# Design review: a nanobody against LSm1

The target is the U6 snRNA-associated Sm-like protein LSm1 from Rhabditida, a member of the Sm-like family of RNA-binding proteins.

Target sequence: MELPDPYLAGAVSLLESLGKKVIVQLRDSRTLIGILSSIDQFGNLVLDETIERIHVDKCYGDIPRGVFLIRGENVVLTGEIDETKKVDLKEVDVTEILNMQQEKIEEKKAEIERRVKILADKGYNISEEKMRYSELLLEDIY

Starting nanobody: QVQLVESGGGLVQAGGSLRLSCAASGSISGANLVGWYRQAPGKQRELVAAILSDGTITYADSVKGRFTLSRDNAKNTVYLQMNSLKPEDTAVYYCNVYDRGSYWGQGTQVTVSS

This is the structural model for those sequences.
């Protein structure tokens, strides 16, 4: 999923999206999709019929959220959903996407453990948690 | 930060029942997802049951009809009633709260003997 490079959130640009289905990416990398029902003077958003979309590989799954308040300070990107645009992703149910997400996390943890062991055998002292934190936060697992 | 403490695990004969509890240190009423995962030896951790923010409850196919998930928001506690237990249910069971991030308990062992 790719958003246009010049796309930016702002109170003025979002006013045209009131009542429309929007996508919001948060600072913690979560993706929310919902109907923009209000914007306040501080850029806080209220979305109706909100879902959180979790992406794993070429699959996605949606967790319902209902009415969702987003503090403006947490918004990284916003955009209107173009429902005529086709995406090459397979929708799976909540149970499946959550299991896929957990499997990906465990695969990354195992890889980190393997890399830490290799480095330790070579005499380096690198903590598993520091390496895991760095890789999980930088990878697009979620 | 939410801390989670599981209890109620143990050894039980096949066909028996256990009730797992997960006490949260803070409110879970607004959580996006609250539920249980389990991890058997040598296997990946898998979702067992979850309550979503809209109140919908989802179960893994392997436990449908046997396990019941519920919560008590006043006590910040989540329960997993496990009936008709099978040896393949043997695992460490982890409480999970997904809100602005994922919070995990330390796990409680469930062992089902044949």
């Amino acid at each position: 999923m790719e958003l246009p490079d010049p796309y930016l959130a702002g109170a003025v640009s979002l006013l045209e999206s009131l009542g429309k289905k929007v996508i919001v990416q948060l600072r913690d990398s979560r993706t929310l999709i919902g109907i923009l029902s209000s914007i306040d003077q501080f850029g806080n958003l209220v979305l109706d019929e909100t879902i959180e979309r979790i992406h794993v590989d070429k699959c996605y799954g949606d967790i319902p959220r209902g009415v969702f308040l987003i503090r403006g300070e947490n918004v990284v990107l916003t955009g209107e959903i173009d429902e005529t645009k086709k995406v090459d992703l397979k929708e799976v149910d909540v149970t499946e996407i959550l299991n896929m997400q957990q499997e990906k996390i465990e695969e990354k943890k195992a890889e980190i453990e393997r890399r830490v062991k290799i480095l330790a055998d070579k005499g380096y002292n690198i903590s598993e948690e520091k390496m895991r934190y760095s890789e999980l936060l930088l990878e697009d697992i979620y | 930060q939410v801390q989670l403490v599981e209890s109620g695990g143990g050894l039980v004969q096949a066909g028996g029942s256990l009730r797992l509890s997960c006490a949260a240190s803070g409110s879970i009423s607004g959580a996006n997802l609250v539920g249980w995962y389990r991890q058997a030896p040598g296997k990946q951790r898998e979702l067992v049951a979850a309550i979503l923010s809209d109140g919908t409850i989802t179960y893994a196919d392997s436990v449908k009809g046997r396990f019941t998930l519920s919560r008590d928001n006043a006590k910040n506690t989540v329960y997993l009633q496990m009936n008709s237990l099978k040896p393949e249910d043997t695992a460490v069971y982890y409480c999970n709260v997904y809100d602005r991030g994922s919070y995990w308990g330390q796990g409680t062992q469930v062992t089902v003997s044949s």

The site on the target spans strands and a helix. The strands present Ile63, Pro64, Arg65 and Gly66, along with Arg30. The helix offers the nonpolar Val94 and Leu98 among polar residues such as Thr95, Asn99, Gln101, Gln102 and Glu106. Asp28 and Tyr142 lie in loops.

All structures and outcomes here are computational predictions, untested by experiment. Numbering is sequential along each chain and follows no antibody scheme. Every substitution is in the binder, and each trial is made on and compared with the baseline, the best design up to that point.

## CDR2 at the target helix

Trial 1 makes T58H in CDR2, where the binder's Thr58 hydrogen bonds to target Thr95. Predicted binding is reduced, and the starting design remains the baseline. The variant has no reliable placement on the target. The larger ring may be hard to accommodate with the rest of CDR2 as it stands.

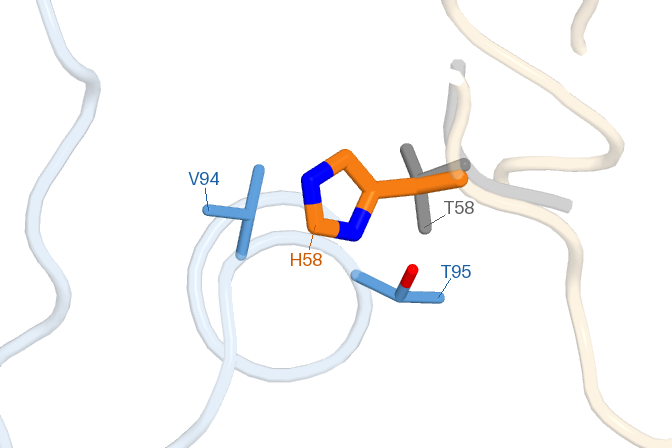
T58H beside target Val94 and Thr95, with the old side chain in gray, the new one in orange and target residues in blue. Only one of the repeated predictions is pictured each time, with dashes for its possible hydrogen bonds; the description keeps to bonds found in a majority of the models.

## CDR1 and CDR3 at the target strands

Trial 2 introduces Y98S in CDR3. The binder's Tyr98 hydrogen bonds to target Glu52 and rests against Glu52, Ile63 and Tyr142. The substitution is predicted to diminish binding and is dropped. No dependable complex emerges, but serine is plausibly too short to cover the surface that the ring reaches.

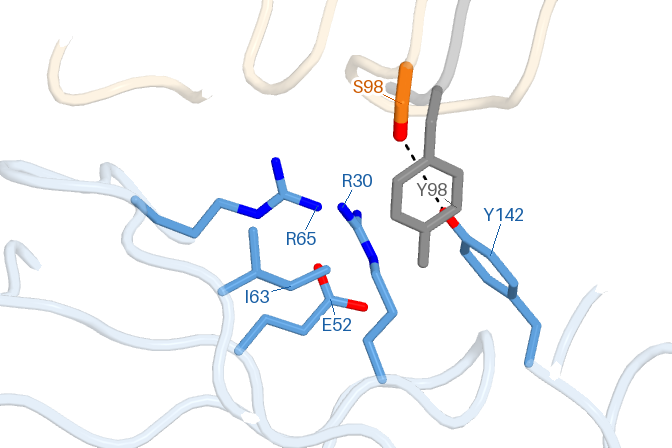
Y98S with target Arg30, Glu52, Ile63, Arg65 and Tyr142.

Trial 3 pairs N32D with Y98L, replacing the same tyrosine along with Asn32 of CDR1, which lies against target Arg65 and hydrogen bonds to it, partly through the backbone. This variant is expected to be a weaker binder and is set aside. Its position on the target is uncertain. Leucine lacks the tyrosine's ring and hydroxyl, though the effect cannot be assigned to either substitution.

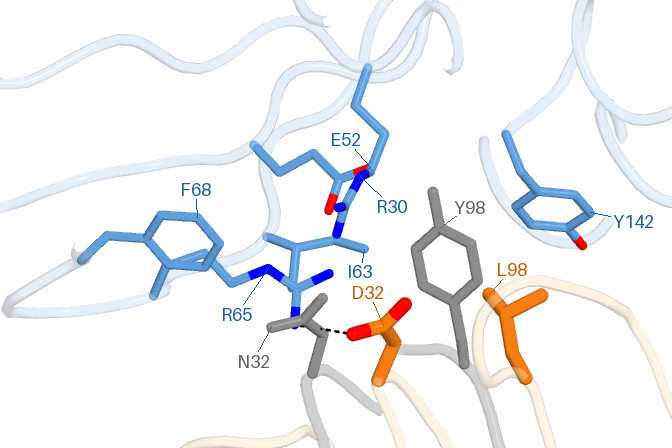
N32D and Y98L with target Arg30, Glu52, Ile63, Arg65, Phe68 and Tyr142.

Trial 4 combines Y98M and D99Y, again removing the tyrosine that meets target Glu52 and also replacing an aspartate that only grazes target Arg30. Predicted binding is reduced, so neither is kept. The new contacts cannot be read with confidence. Serine, leucine and methionine all appear in less favored variants, which suggests that tyrosine suits this position, although only serine is tested alone.

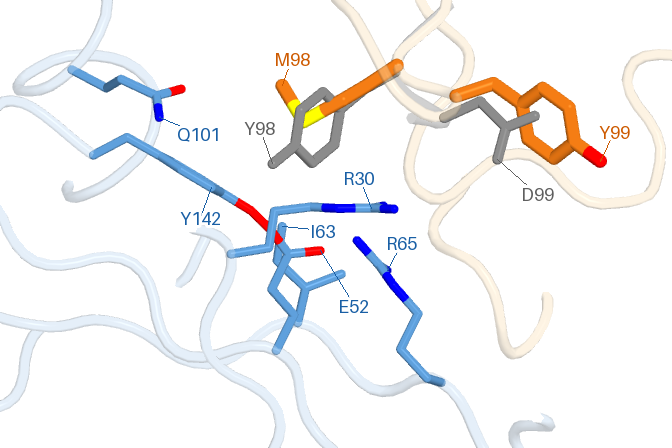
Y98M and D99Y laid onto the baseline's pose, with target Arg30, Glu52, Ile63, Arg65, Gln101 and Tyr142.

In trial 5, N32D alone alters the asparagine that bonds to target Arg65. It is predicted to diminish binding, and the baseline stands. An acid beside an arginine might seem attractive, yet no convincing bound arrangement results. One possibility is that the position needs the amide's hydrogen bond donor; another is that nearby target Glu52 repels the added charge.

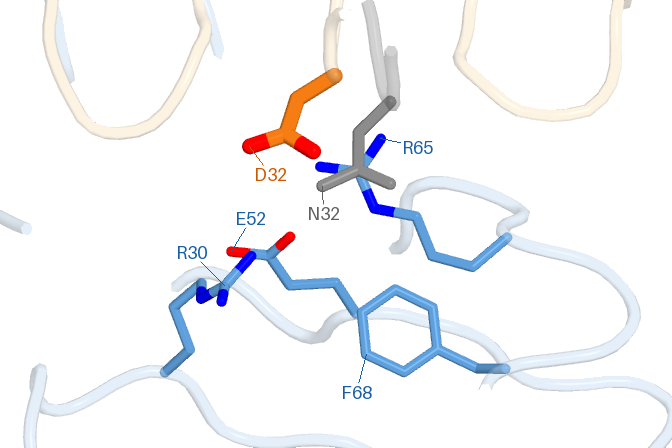
N32D with target Arg30, Glu52, Arg65 and Phe68.

Trial 6 uses N32I and D99F to put hydrophobic side chains where the binder meets target Arg65 and brushes Arg30. The result is expected to be a weaker binder and is not retained. Its binding geometry is unresolved. Nonpolar groups may be a poor match for this charged patch, but their separate effects are unknown.

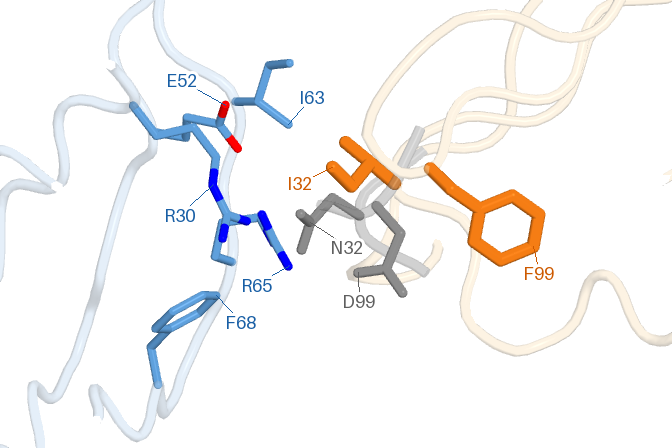
N32I and D99F with target Arg30, Glu52, Ile63, Arg65 and Phe68.

## Around the nonpolar patch between strand and helix

Trial 7 makes L52F in CDR2, where the binder's leucine sits against target Pro64 and Val94. Predicted binding is improved, and L52F enters the baseline. Phe52 keeps those contacts and also reaches target Ile63 and Leu98. The broad aromatic ring probably fills the space between strand and helix more completely, outweighing the accompanying loss of the hydrogen bond from binder Thr58 to target Thr95.

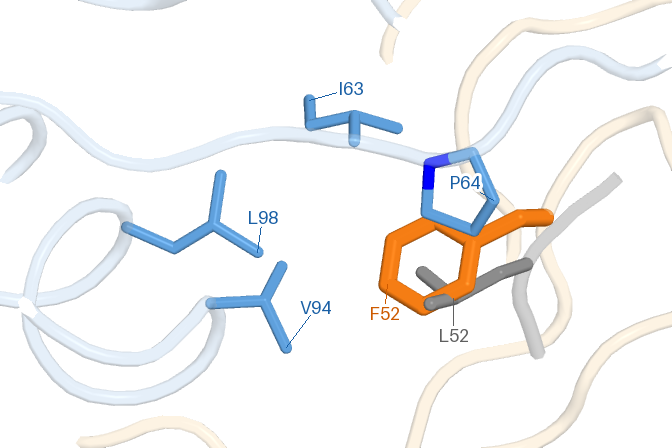
L52F with target Ile63, Pro64, Val94 and Leu98.

Trial 8 applies F52A and D54E, exchanging the ring on that patch for a methyl group and lengthening an aspartate that touches target Pro64 and Arg65. The pair is predicted to diminish binding greatly and is discarded. The nanobody cannot be placed with confidence. Lost nonpolar packing is a likely cause, though the glutamate may contribute.

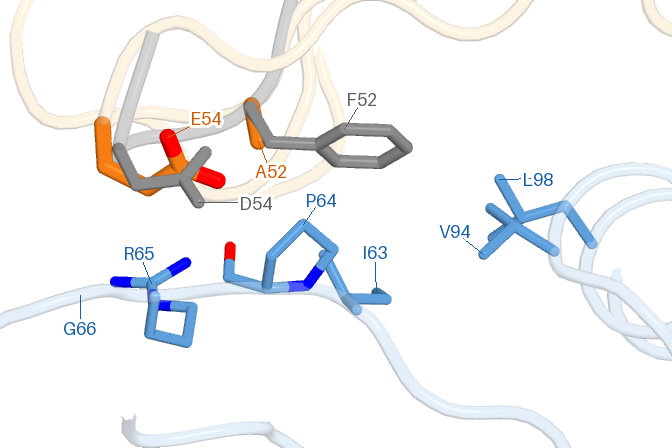
F52A and D54E with target Ile63, Pro64, Arg65, Gly66, Val94 and Leu98.

Trial 9 tests T58L at a threonine that now leans on target Val94. This variant is expected to be a much weaker binder, so Thr58 stays. There is no trustworthy structure to interpret. Leucine might seem suited to a valine neighbor, but its shape, or its lack of a polar group near target Thr95, may count against it.

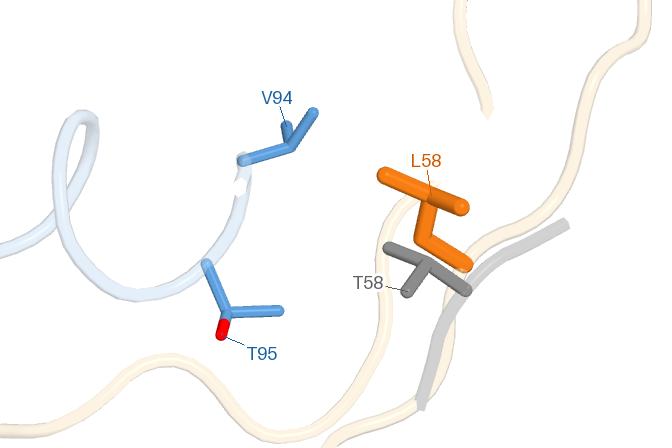
T58L with target Val94 and Thr95.

Trial 10 makes L33N in CDR1, replacing a leucine in contact with target Leu98. The substitution is predicted to boost binding and joins L52F in the baseline. Asn33 itself hardly reaches Leu98, so its own contacts do not explain the gain. Elsewhere, binder Tyr37 settles against target Gln102, binder Leu47 meets target Leu98, and binder Ser102 gains a hydrogen bond to target Gln102. Removing the leucine may let the nanobody sit more favorably along the helix.

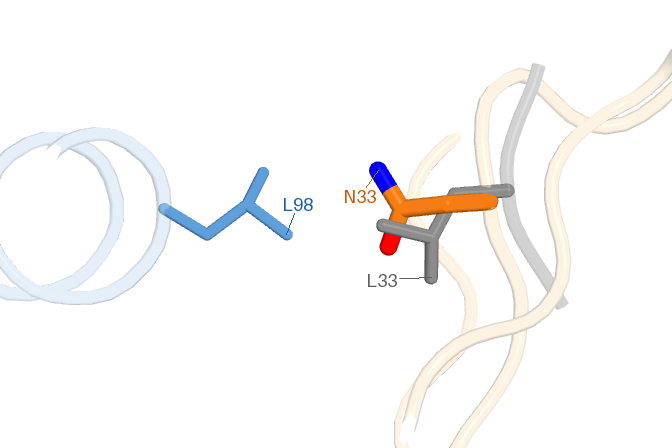
L33N with target Leu98.

## Polar contacts along the strand and helix

Trial 11 brings together D54S and T58H. In the baseline, Asp54 lies against target Pro64 and Arg65, and Thr58 against target Val94. Predicted binding is improved, and both substitutions are carried forward. Binder Ser54 hydrogen bonds to the backbone of Pro64 while still touching Arg65, and binder His58 keeps the Val94 contact and hydrogen bonds to target Thr95. In CDR1, Asn33 gains a hydrogen bond to target Arg65 as Asn32 loses one to target Glu52.

The new polar pairings may account for the gain, but neither substitution is isolated on this baseline. Since T58H alone is unfavorable in trial 1, either its effect depends on the surrounding residues or D54S more than offsets its cost.

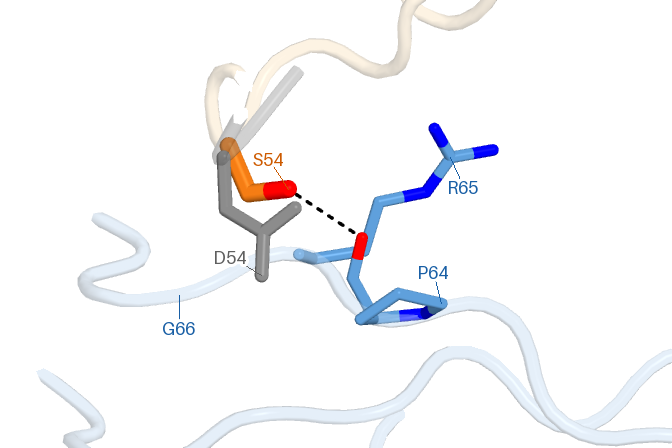
D54S with target Pro64, Arg65 and Gly66.

Trial 12 combines N32T and S102A. Binder Asn32 has a backbone hydrogen bond to target Arg65, and Ser102 in CDR3 bonds to target Gln102. Predicted binding is sharply reduced, leaving the baseline as it is. Thr32 only skims target Arg30 and Arg65, Ala102 makes no lasting contact, and binder Tyr98 loses the hydrogen bond it now makes to target Gln101. Polar anchoring seems to suffer on both strand and helix, though each substitution's share is unclear.

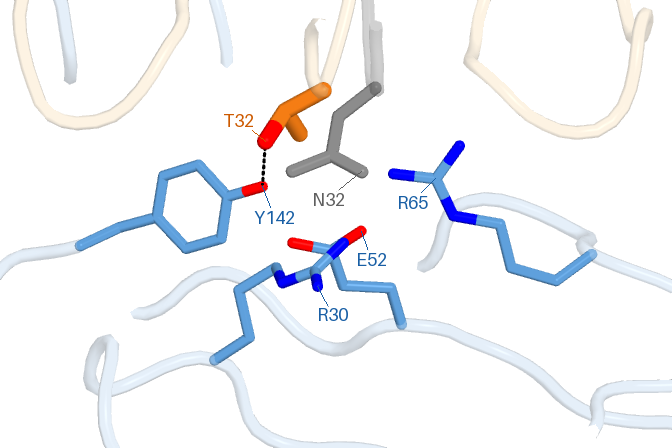
N32T with target Arg30, Glu52, Arg65 and Tyr142.

## CDR2 over target Pro64

Trial 13 makes F52L, restoring the starting residue where phenylalanine spans target Ile63, Pro64, Val94 and Leu98. The reversion is predicted to diminish binding, and Phe52 is retained. Leucine touches Ile63 and Pro64 but no longer reaches the helix. Binder Thr56 loses contact with Pro64 and binder Tyr98 loses its bond to target Gln101, while binder Trp104 gains a hydrogen bond to target Glu106. Together with trial 7, this suggests that leucine is too small to cover the whole patch.

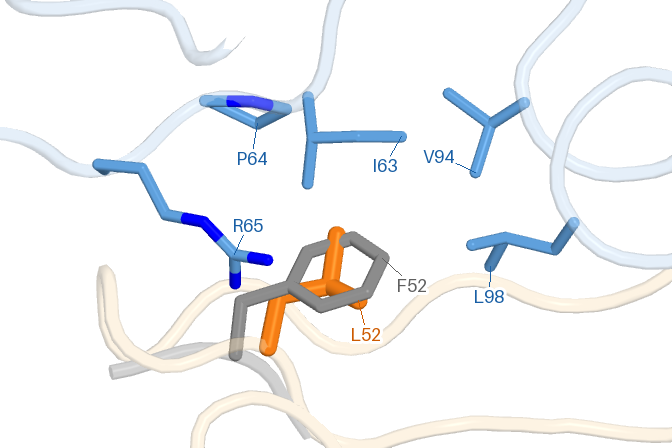
F52L with target Ile63, Pro64, Arg65, Val94 and Leu98.

Trial 14 pairs F52Q with T56M, replacing the same ring and a threonine that rests on target Pro64. The variant is expected to be a far weaker binder and is dropped. No clear binding mode is found. A polar amide probably suits the nonpolar patch poorly, although the longer methionine could also interfere.

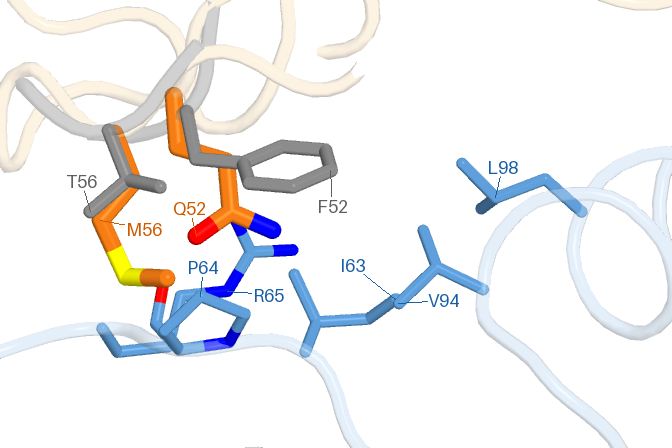
F52Q and T56M laid onto the baseline's pose, with target Ile63, Pro64, Arg65, Val94 and Leu98.

## CDR3 at the target helix

Trial 15 makes D99N and S102A. Binder Asp99 has no persistent target contact, whereas Ser102 hydrogen bonds to target Gln102. Predicted binding is greatly reduced, and neither substitution is adopted. The complex is too uncertain to assign contacts. S102A is shared with trial 12, which points toward a role for the serine hydroxyl, but it is never tested alone, and Asp99 might help shape the loop.

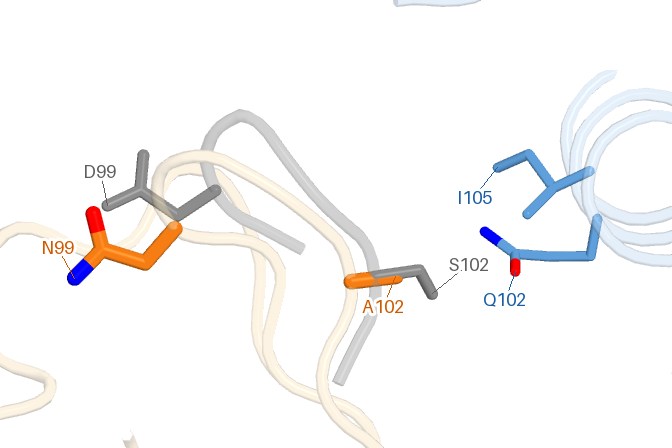
D99N and S102A laid onto the baseline's pose, with target Gln102 and Ile105.

## The whole interface

The best design is that of trial 11, carrying L33N, L52F, D54S and T58H. It is expected to be a much stronger binder than the starting nanobody, and its interface is modelled with confidence.

Final nanobody: QVQLVESGGGLVQAGGSLRLSCAASGSISGANNVGWYRQAPGKQRELVAAIFSSGTIHYADSVKGRFTLSRDNAKNTVYLQMNSLKPEDTAVYYCNVYDRGSYWGQGTQVTVSS

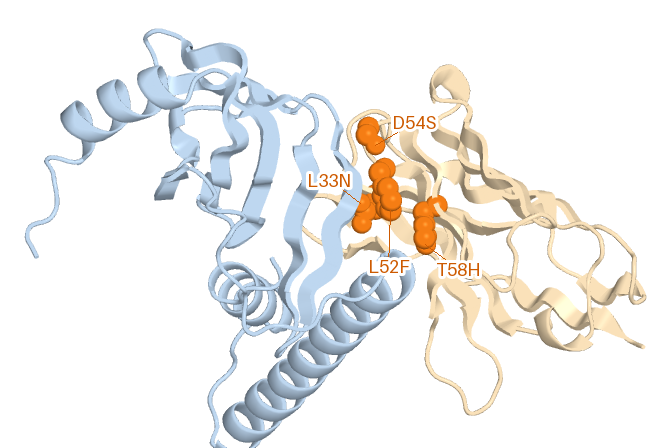
The final complex, with the target in pale blue, the binder in pale orange and side chains that differ from the start as orange spheres.

The predictions favor an aromatic center with polar contacts around it. At binder position 52, phenylalanine covers target Ile63, Pro64, Val94 and Leu98, and it outperforms leucine on both backgrounds tested. At binder position 33, asparagine is preferred to leucine and, in the best design, joins Asn32 in bonding to target Arg65. Binder Ser54 and His58 are favored as a pair, offering a small hydroxyl side chain to the backbone of target Pro64 and a polar ring to target Val94 and Thr95.

Along the helix, the predictions support keeping binder Tyr98 and Ser102 as hydrogen bond partners for target Gln101 and Gln102. The framework's Tyr37, Leu47 and Trp104 also line this helix, though no trial varies them.

The computed results argue against shrinking binder Phe52 or Tyr98, against aspartate at binder position 32 and against leucine at 58. With less certainty, because the evidence comes from paired substitutions, they also disfavor a polar side chain at binder position 52, isoleucine or threonine at 32, replacing Asp99, and removing the hydroxyl of Ser102.